The target is a DUF982 domain-containing protein from Hyphomicrobiales: MTGSSRFEKPVVVQVSRHSSERVVFDVNDASNILLRHLHRQTAKRKAAMDACLQVLRGEAHPPVARRAFVAAALEAKILRSD

The starting antibody Fv was: VH: QVQLQESGPGLVKPSETLSLTCTVSGFSDDDRGRHWVRQAPGKGLEWLGVIFGGGETIYNTPFTSRLTISVDTSKNQFSLKLSSVTAADTAVYYCAREDFDALLHWGQGTLVTVSS VL: EIVLTQSPDFQSVTPKEKVTITCRASQSVNRLLHWYQQKPDQSPKLLIKHASQSVSGIPSRFSGSGSGTDFTLTINSLEAEDAATYYCQQSMVHLWTFGQGTKLEIK

Folding the sequences together gives this model.
């Protein structure tokens, strides 16, 4: 994991009641959740994906992507800890 | 019941573009990942890449310059184009649909031979 | 890239016996490891997802265990129809990878 993509505090999600909780440490983890487990194409999902891409391109810092990801996870009802 | 069917030419000349289509029937409304996987004769499974409902693609590293995966939502199809093929690209090509991090639904596979 | 190394590459097995196949990941994949069965001239079939979760329609003799880097697929009382090649696959990172496969044959 690159230091530039890491979240200051992990986000914990549970993508279904039948799966273990997943700890999201960085932008790579967040984008993986967004792509594979948030199936509805909502404005918050798009904002989170855009923020993750900006961080990966060096155009934003991880806290921006973290906030957007938390909002998308809350909307999708998968957020367990932020 | 979700069903997947690969179609396309079984023979492709070296240096040309391999082009395959996967038709999905019985599909769900969601935007689950749509994958391509191949298997050279007598060899193991090789993941090629995926496309998601928002148009996002991820390609396996050796294929990033040659591989294009696209969707045609009006026809419930997604496709593979692999440019500049060689004999090493001879394989059975599978389309598959993701369900919670795993490939639950697979097509039957189609053999593509790269030969002069 | 996460490399998955299966063991053994090949095993000749006797019906009714317990068979184990291992998969070792080059870095942690948590529980995001899945098992597939492929019979000759057939498409792969998902057997186990998320290390140990059963899949509808798969016989109960198939089970999975492990987390992190070390995983096991177990067949508890092998049947002749279980002769196939078995693959593990990780979904922890964007670039999915398969293990090299384990071929089981019946003695």
């Amino acid at each position: 994991m690159t230091g530039s993509s890491r979240f200051e505090k992990p986000v914990v999600v549970q993508v279904s009641r039948h799966s273990s909780e997943r700890v999201v440490f960085d932008v790579n983890d967040a984008s993986n959740i967004l792509l594979r487990h948030l199936h509805r194409q909502t404005a918050k999902r798009k904002a989170a994906m855009d923020a993750c891409l900006q961080v990966l391109r060096g155009e934003a810092h991880p806290p921006v992507a973290r906030r957007a990801f938390v909002a998308a996870a809350l909307e999708a009802k998968i957020l367990r800890s932020d | 019941q979700v069903q997947l069917q690969e179609s396309g030419p079984g023979l492709v000349k070296p240096s040309e573009t391999l082009s395959l289509t996967c038709t999905v029937s019985g599909f769900s409304d969601d935007d689950r990942g749509r994958h391509w996987v191949r298997q050279a004769p007598g060899k193991g499974l090789e993941w090629l890449g995926v496309i998601f409902g928002g148009g996002e693609t991820i390609y396996n590293t050796p294929f990033t310059s040659r591989l294009t995966i696209s969707v045609d939502t009006s026809k419930n199809q997604f496709s593979l184009k692999l440019s500049s093929v060689t004999a090493a690209d001879t394989a059975v090509y599978y389309c598959a649909r993701e369900d919670f991090d795993a490939l639950l639904h697979w097509g039957q596979g189609t053999l593509v031979t790269v030969s002069s | 890239e996460i490399v998955l190394t299966q063991s053994p590459d090949f095993q000749s097995v006797t019906p009714k016996e317990k068979v184990t196949i291992t998969c070792r990941a080059s870095q942690s994949v948590n529980r995001l490891l899945h098992w597939y069965q492929q019979k000759p001239d057939q498409s792969p079939k998902l057997l186990i997802k998320h290390a140990s979760q059963s899949v509808s329609g798969i016989p109960s003799r198939f089970s999975g265990s492990g987390s992190g880097t070390d995983f096991t697929l177990t067949i508890n009382s092998l049947e002749a129809e279980d002769a196939a090649t078995y693959y593990c696959q990780q979904s922890m990172v964007h670039l999915w990878t398969f293990g090299q496969g384990t071929k089981l044959e019946i003695k």

Nothing was measured in a lab; every structure and outcome here is a computational prediction.

## Mutant 1: L:M92->S/L:H94->L

In CDR-L3, the backbone of L:M92 hydrogen-bonded to target N32, while L:H94 hydrogen-bonded to S31 and lay against S31 and N32. (H: and L: mark the binder's heavy and light chains, unprefixed residues are the target's, and numbering is sequential along each chain.) When modeled, the double mutation appeared to enhance binding, and it became the parent.

L:S92 kept the backbone bond. L:L94 rested on S31 and made a backbone hydrogen bond to N28, and contacts around R22, R36 and H37 rearranged. Leucine may suit this surface better than histidine, but neither mutation can be credited separately.

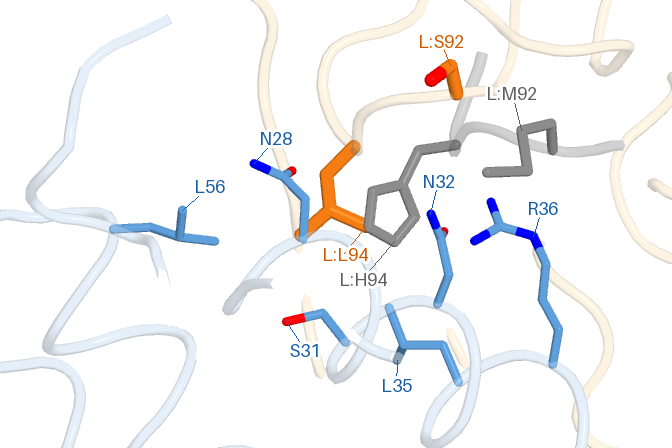
L:M92->S/L:H94->L near N28, S31 and N32, with old side chains gray, new ones orange and target residues blue. Dashes in these pictures mark polar contacts in a single prediction; some don't hold up in repeat predictions, and the text doesn't count them.

## Mutant 2: H:D31->E

H:D31 in CDR-H1 hydrogen-bonded to the loop residues H39 and Q41 and leaned on H39. The prediction was that glutamate would leave the binder about equally potent, so the parent stayed.

H:E31 still lay against H39 but made neither hydrogen bond. Those bonds may therefore have mattered less than the negative charge, which was conserved.

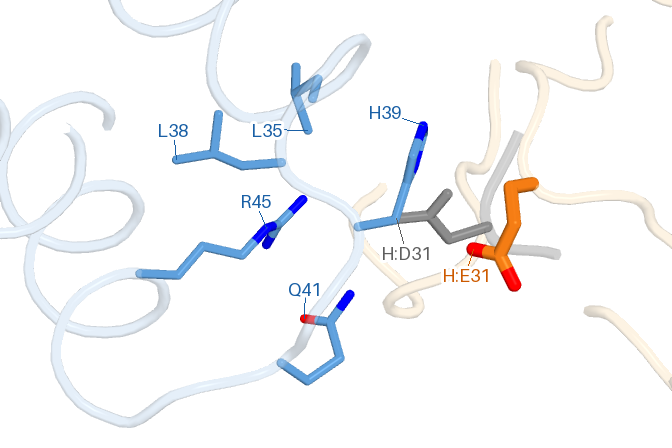
H:D31->E with target H39, Q41 and R45.

## Mutant 3: H:D31->S/H:G54->N

The same aspartate, bonded to H39 and Q41, was replaced along with H:G54 in CDR-H2, which only grazed Q41. In this variant, predicted recognition of the target was poorer than in the parent.

H:N54 gained a hydrogen bond and packing with Q41, while H:S31 hardly reached H39. Losing the acid may have outweighed the new contacts, though replacing a flexible glycine could also have hurt.

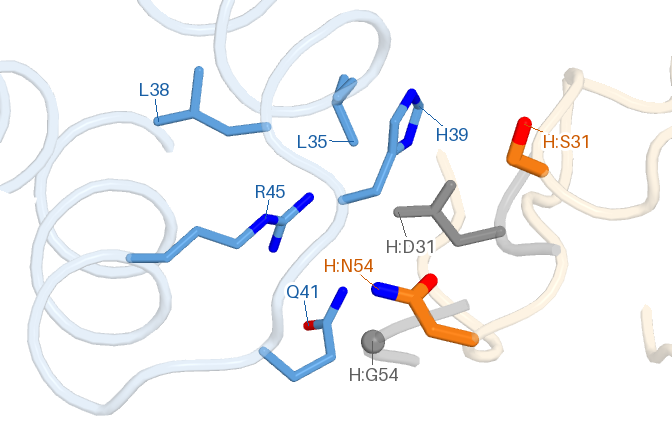
H:D31->S/H:G54->N with target H39 and Q41.

## Mutant 4: H:G33->N

H:G33 in CDR-H1 had no consistent contact with the target. Asparagine was modeled here and appeared to strengthen binding, so it was carried forward.

H:N33 hydrogen-bonded to H39 and to the backbone of R36, and the pose shifted. The backbones of H:D31 and H:G54 now bonded to H39 and Q41 respectively, and H:E98 settled against R36. In exchange, H:F100 and H:D101 each gave up a contact with R36, and L:V93 left N28. The small amide probably helped by bridging the target's helix and the following loop.

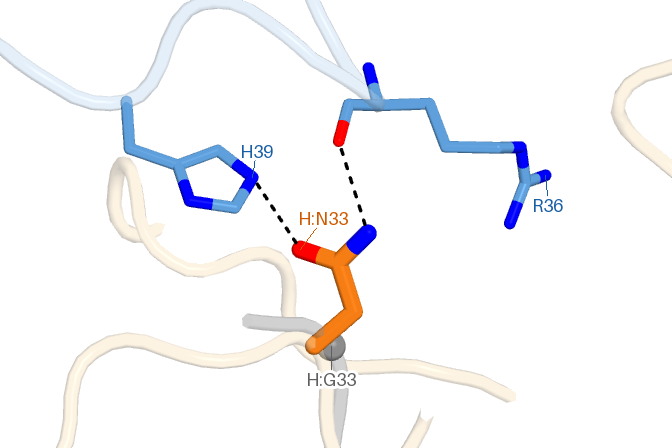
H:G33->N with target R36 and H39, the old binder overlaid on the new pose.

## Mutant 5: H:D31->N

In the new parent, H:D31 held H39 through a backbone hydrogen bond. Swapping acid for amide was predicted to make the binder less potent.

The backbone bond survived, so the contacts do not explain the drop. Since glutamate had been tolerated earlier, longer-range attraction between a negative charge and this arginine-rich surface is a plausible factor.

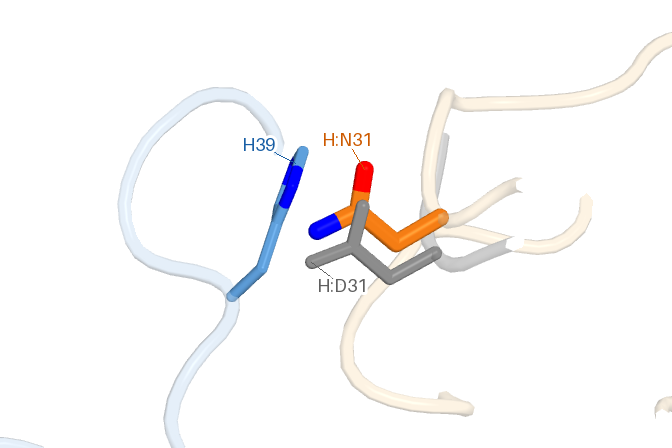
H:D31->N beside target H39.

## Mutant 6: H:N33->S/L:L32->Y

H:N33 bridged the R36 backbone and H39, and L:L32 in CDR-L1 sat against the strand residue R22. With both mutated, computed recognition was far poorer than in the parent.

H:S33 lost both hydrogen bonds and merely brushed L35, whereas L:Y32 kept the R22 packing and added a hydrogen bond to it. Serine was probably too short to form the bridge, but a cost from the bulky tyrosine cannot be excluded.

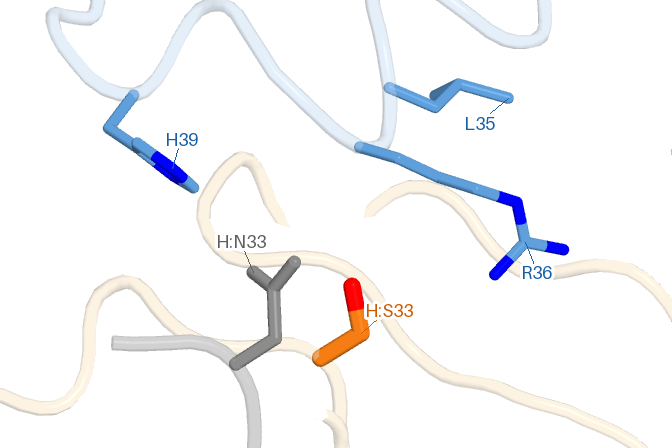
H:N33->S with target L35, R36 and H39.

## Mutant 7: L:L32->I

This time the leucine resting on R22 was changed alone. In the model, its isomer appeared to impair binding.

L:I32 made only marginal contact with R22. Elsewhere, H:E98 stopped packing against R36, although H:D101 gained a hydrogen bond to H37. Isoleucine branches closer to the backbone, which may have left it less able to cover the arginine's aliphatic stem.

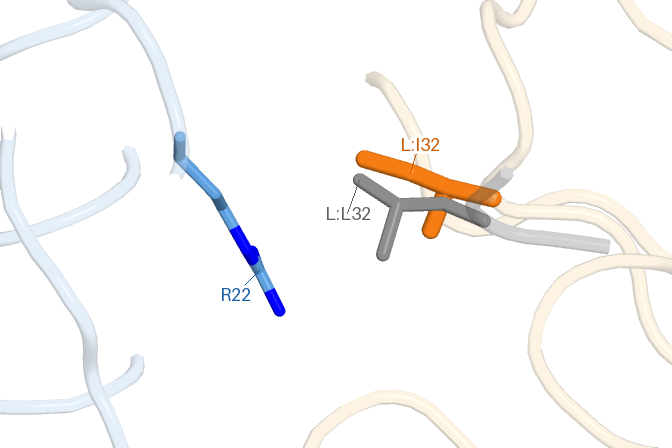
L:L32->I beside target R22.

## Mutant 8: H:E56->M/H:F100->L

H:E56 in CDR-H2 lay against L35 and formed a salt bridge with R45, while H:F100 in CDR-H3 covered S16. Together, the mutations were expected to render the binder less potent than the parent.

Both new side chains kept their packing partners, but methionine could not pair with R45. The H:N33 bond to H39, the H:G54 bond to Q41 and the H:D101 salt bridge to R36 also disappeared. The missing charge is a likely contributor, though it was not isolated here.

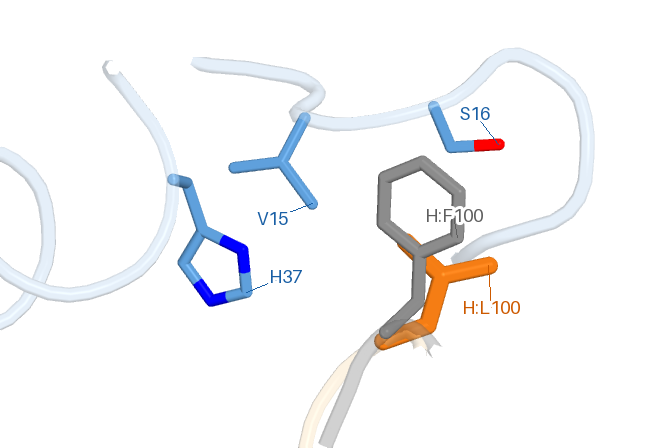
H:F100->L with target V15, S16 and H37.

## Mutant 9: H:D31->L/H:G54->S

H:D31 and H:G54 used their backbones to bond to H39 and Q41, respectively. This variant's predicted recognition of the target fell below the parent's.

H:S54 kept its bond and added packing against Q41, but H:L31 scarcely met H39. H:N33 also lost H39, and H:E98 lost its packing with R36. This fits a preference for an acid at H:31, with the caveat that the glycine changed too.

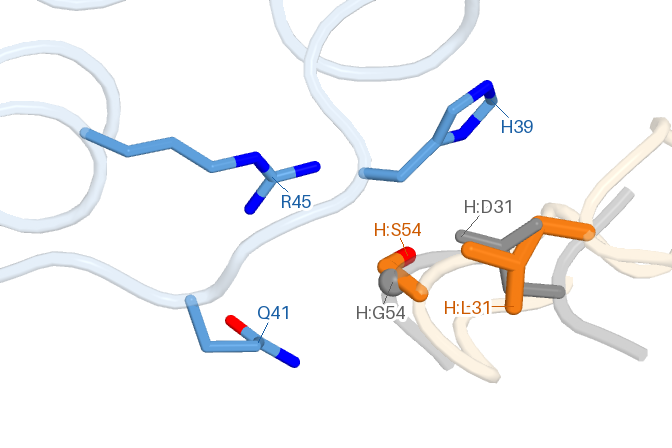
H:D31->L/H:G54->S with target H39, Q41 and R45.

## Mutant 10: H:G53->D/H:F100->H

H:G53 in CDR-H2 only skimmed H39, and H:F100 rested on S16. Modeling the two polar replacements suggested weaker binding.

H:D53 packed and hydrogen-bonded with H39, and H:H100 hydrogen-bonded to S16. Meanwhile H:N33 lost its bond to H39, H:G54 its bond to Q41, and H:D101 its salt bridge to R36. The aspartate may have competed with H:N33 for H39, although either mutation could be responsible. New hydrogen bonds need to be weighed against the ones they displace.

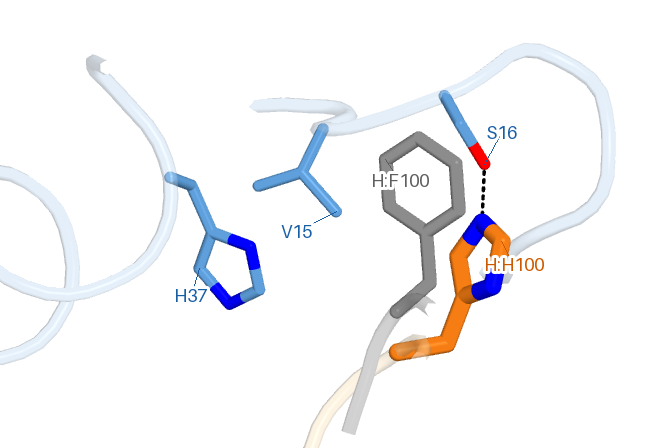
H:F100->H with target V15, S16 and H37.

## Mutant 11: L:S91->Y

L:S91 in CDR-L3 had just a glancing contact with N32. Tyrosine was predicted to lower the binder's potency relative to the parent.

The ring only brushed R22 and N32. R36 gained packing from L:L94 but lost it from H:E98, so the extra bulk may have disturbed its surroundings without adding a firm contact of its own.

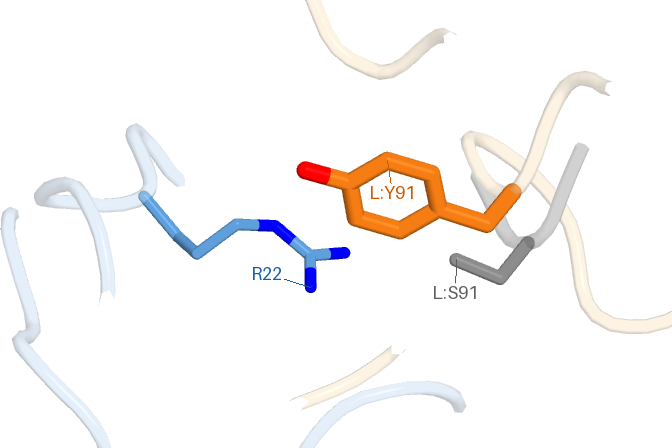
L:S91->Y beside target R22.

## Mutant 12: L:L32->Q

The leucine lying on R22 was exchanged for a polar amide. In the glutamine variant, modeled recognition was much poorer than in the parent.

L:Q32 hardly touched R22, and H:E98 no longer packed against R36. Isoleucine had suffered similar losses with a smaller penalty, which suggests that hydrophobic character mattered here as well as shape.

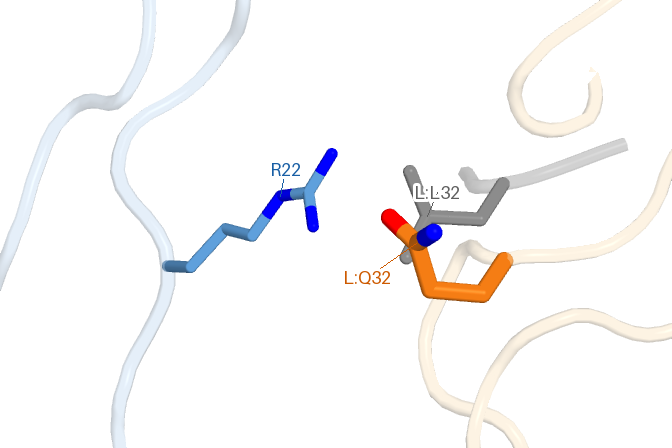
L:L32->Q beside target R22.

## Mutant 13: H:N33->H

H:N33 supplied the hydrogen bonds to H39 and the R36 backbone. Histidine was modeled in its place and appeared to impair binding severely.

The complex could not be placed reliably, so no new contacts can be described. One possibility is that the ring was too large for a site that accommodated asparagine.

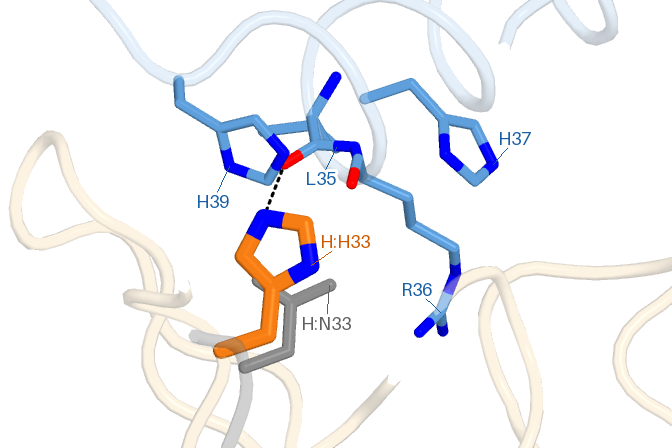
H:N33->H with target L35, R36, H37 and H39.

## Mutant 14: H:E56->D

This mutation kept the charge of H:E56, which contacted L35 and paired with R45, but removed a methylene. It was predicted to make the binder far less potent.

H:D56 still lay against L35, but the R45 salt bridge was gone, as was the packing of H:E98 on R36. Considering methionine's result too, the position seems to need both a negative charge and enough length to deliver it.

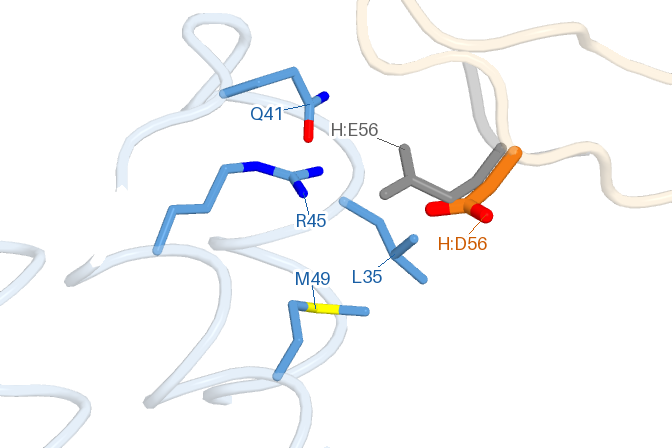
H:E56->D with target L35, Q41 and R45.

## Mutant 15: L:L94->Y

In the parent's pose, L:L94 nestled against N32 and L35 on the target helix. With tyrosine there, predicted recognition was far poorer.

L:Y94 lay on R36 instead, and the backbones of L:S91 and L:S92 bonded to that arginine. H:E98 lost both its salt bridge and its packing with R36, and H:N33 lost H39. The larger ring apparently drew R36 toward the light chain at the expense of a charged partner.

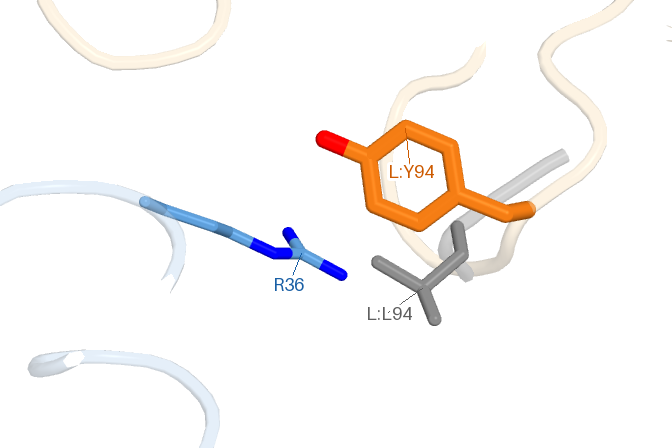
L:L94->Y with target R36, the old binder overlaid on the new pose.

## Mutant 16: L:L94->S

The same leucine, in contact with N32 and L35, was cut down to a small polar residue. As modeled, this appeared to weaken binding greatly.

L:S94 left L35 and only grazed N32 and R36. The H:N33 bond to H39 was lost, along with H:E98 packing and the H:D101 salt bridge at R36. With both serine and tyrosine faring badly, a medium-sized hydrophobic residue seems the best fit.

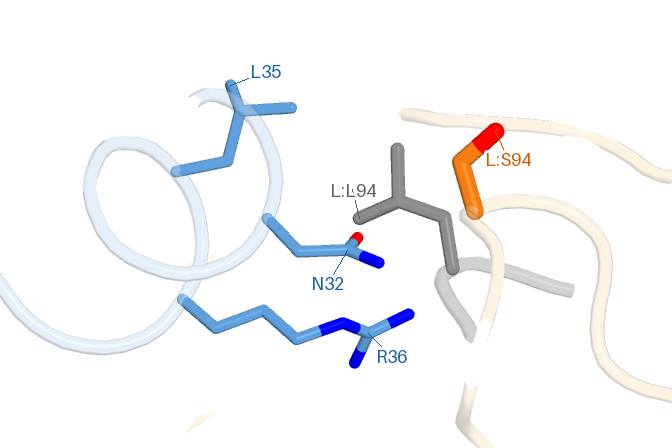
L:L94->S with target N32, L35 and R36.

## Mutant 17: L:N30->R

L:N30 in CDR-L1 made no stable contact with the target. Arginine was predicted to render the binder more potent, and this mutant became the parent.

L:R30 formed a salt bridge with D29, lay against F25 and hydrogen-bonded to the V23 backbone. Its length and positive charge probably let it engage a patch beyond asparagine's reach while leaving existing contacts intact.

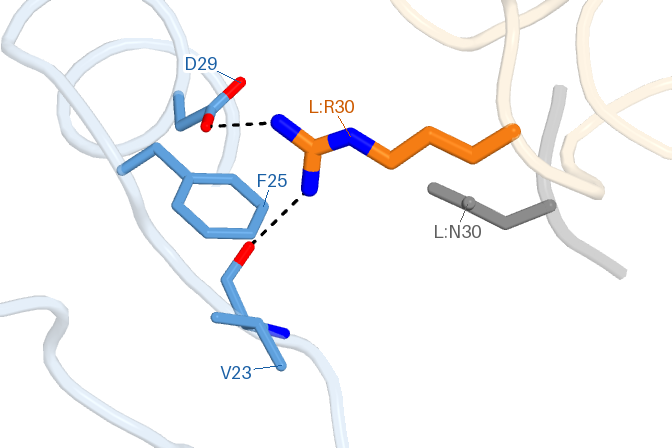
L:N30->R with target V23, F25 and D29.

## Mutant 18: L:L32->N

With L:R30 in place, L:L32 touched R22 only lightly. In the asparagine variant, computed recognition was far below the parent's.

L:N32 had no persistent target contact. H:E56 lost a hydrogen bond to Q41, and R36 lost H:E98 packing and the H:D101 salt bridge while gaining a backbone bond from L:L94. Leucine may have been supporting the neighboring loops, which would make it more important than its light contact suggested.

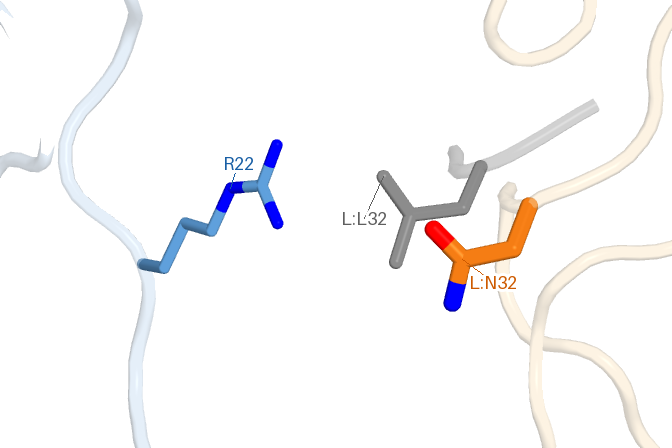
L:L32->N beside target R22.

## What the predictions favor

The best design was mutant 17, which combined L:M92->S/L:H94->L/H:G33->N/L:N30->R. Its interface was confidently modeled, and it was predicted to bind far better than the start.

Its sequence was: VH: QVQLQESGPGLVKPSETLSLTCTVSGFSDDDRNRHWVRQAPGKGLEWLGVIFGGGETIYNTPFTSRLTISVDTSKNQFSLKLSSVTAADTAVYYCAREDFDALLHWGQGTLVTVSS VL: EIVLTQSPDFQSVTPKEKVTITCRASQSVRRLLHWYQQKPDQSPKLLIKHASQSVSGIPSRFSGSGSGTDFTLTINSLEAEDAATYYCQQSSVLLWTFGQGTKLEIK

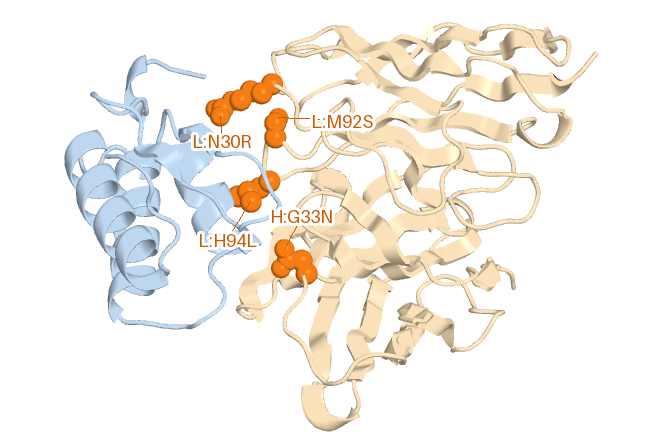
The whole final complex, with the target pale blue, the binder pale orange and side chains that differ from the start as orange spheres.

The predictions favor a binder that meets the target's arginines with well-placed acids: H:E98 and H:D101 on R36, H:D101 also on R22, and a full-length glutamate at H:56 for R45. Around these, H:F52 and L:W96 supplied aromatic packing at L35 and R36, and H:F100 covered V15 and S16. Of these positions, only H:56 was varied alone, so the case for the others rests mostly on their contacts.

At the H39 and Q41 loop, the predictions favor asparagine at H:33 and an acid at H:31, and more tentatively glycines at H:53 and H:54. On the light chain they favor leucine at L:94 against N32 and L35, leucine at L:32 near R22, and arginine at L:30 reaching V23, F25 and D29. L:92 contacted N32 through its backbone with either side chain.

They argue against shortening or neutralizing H:E56, resizing H:N33, putting amides or isoleucine at L:32, serine at L:94, or tyrosine at L:91 or L:94. A new contact is expected to help most when it spares the network around R36 and H39.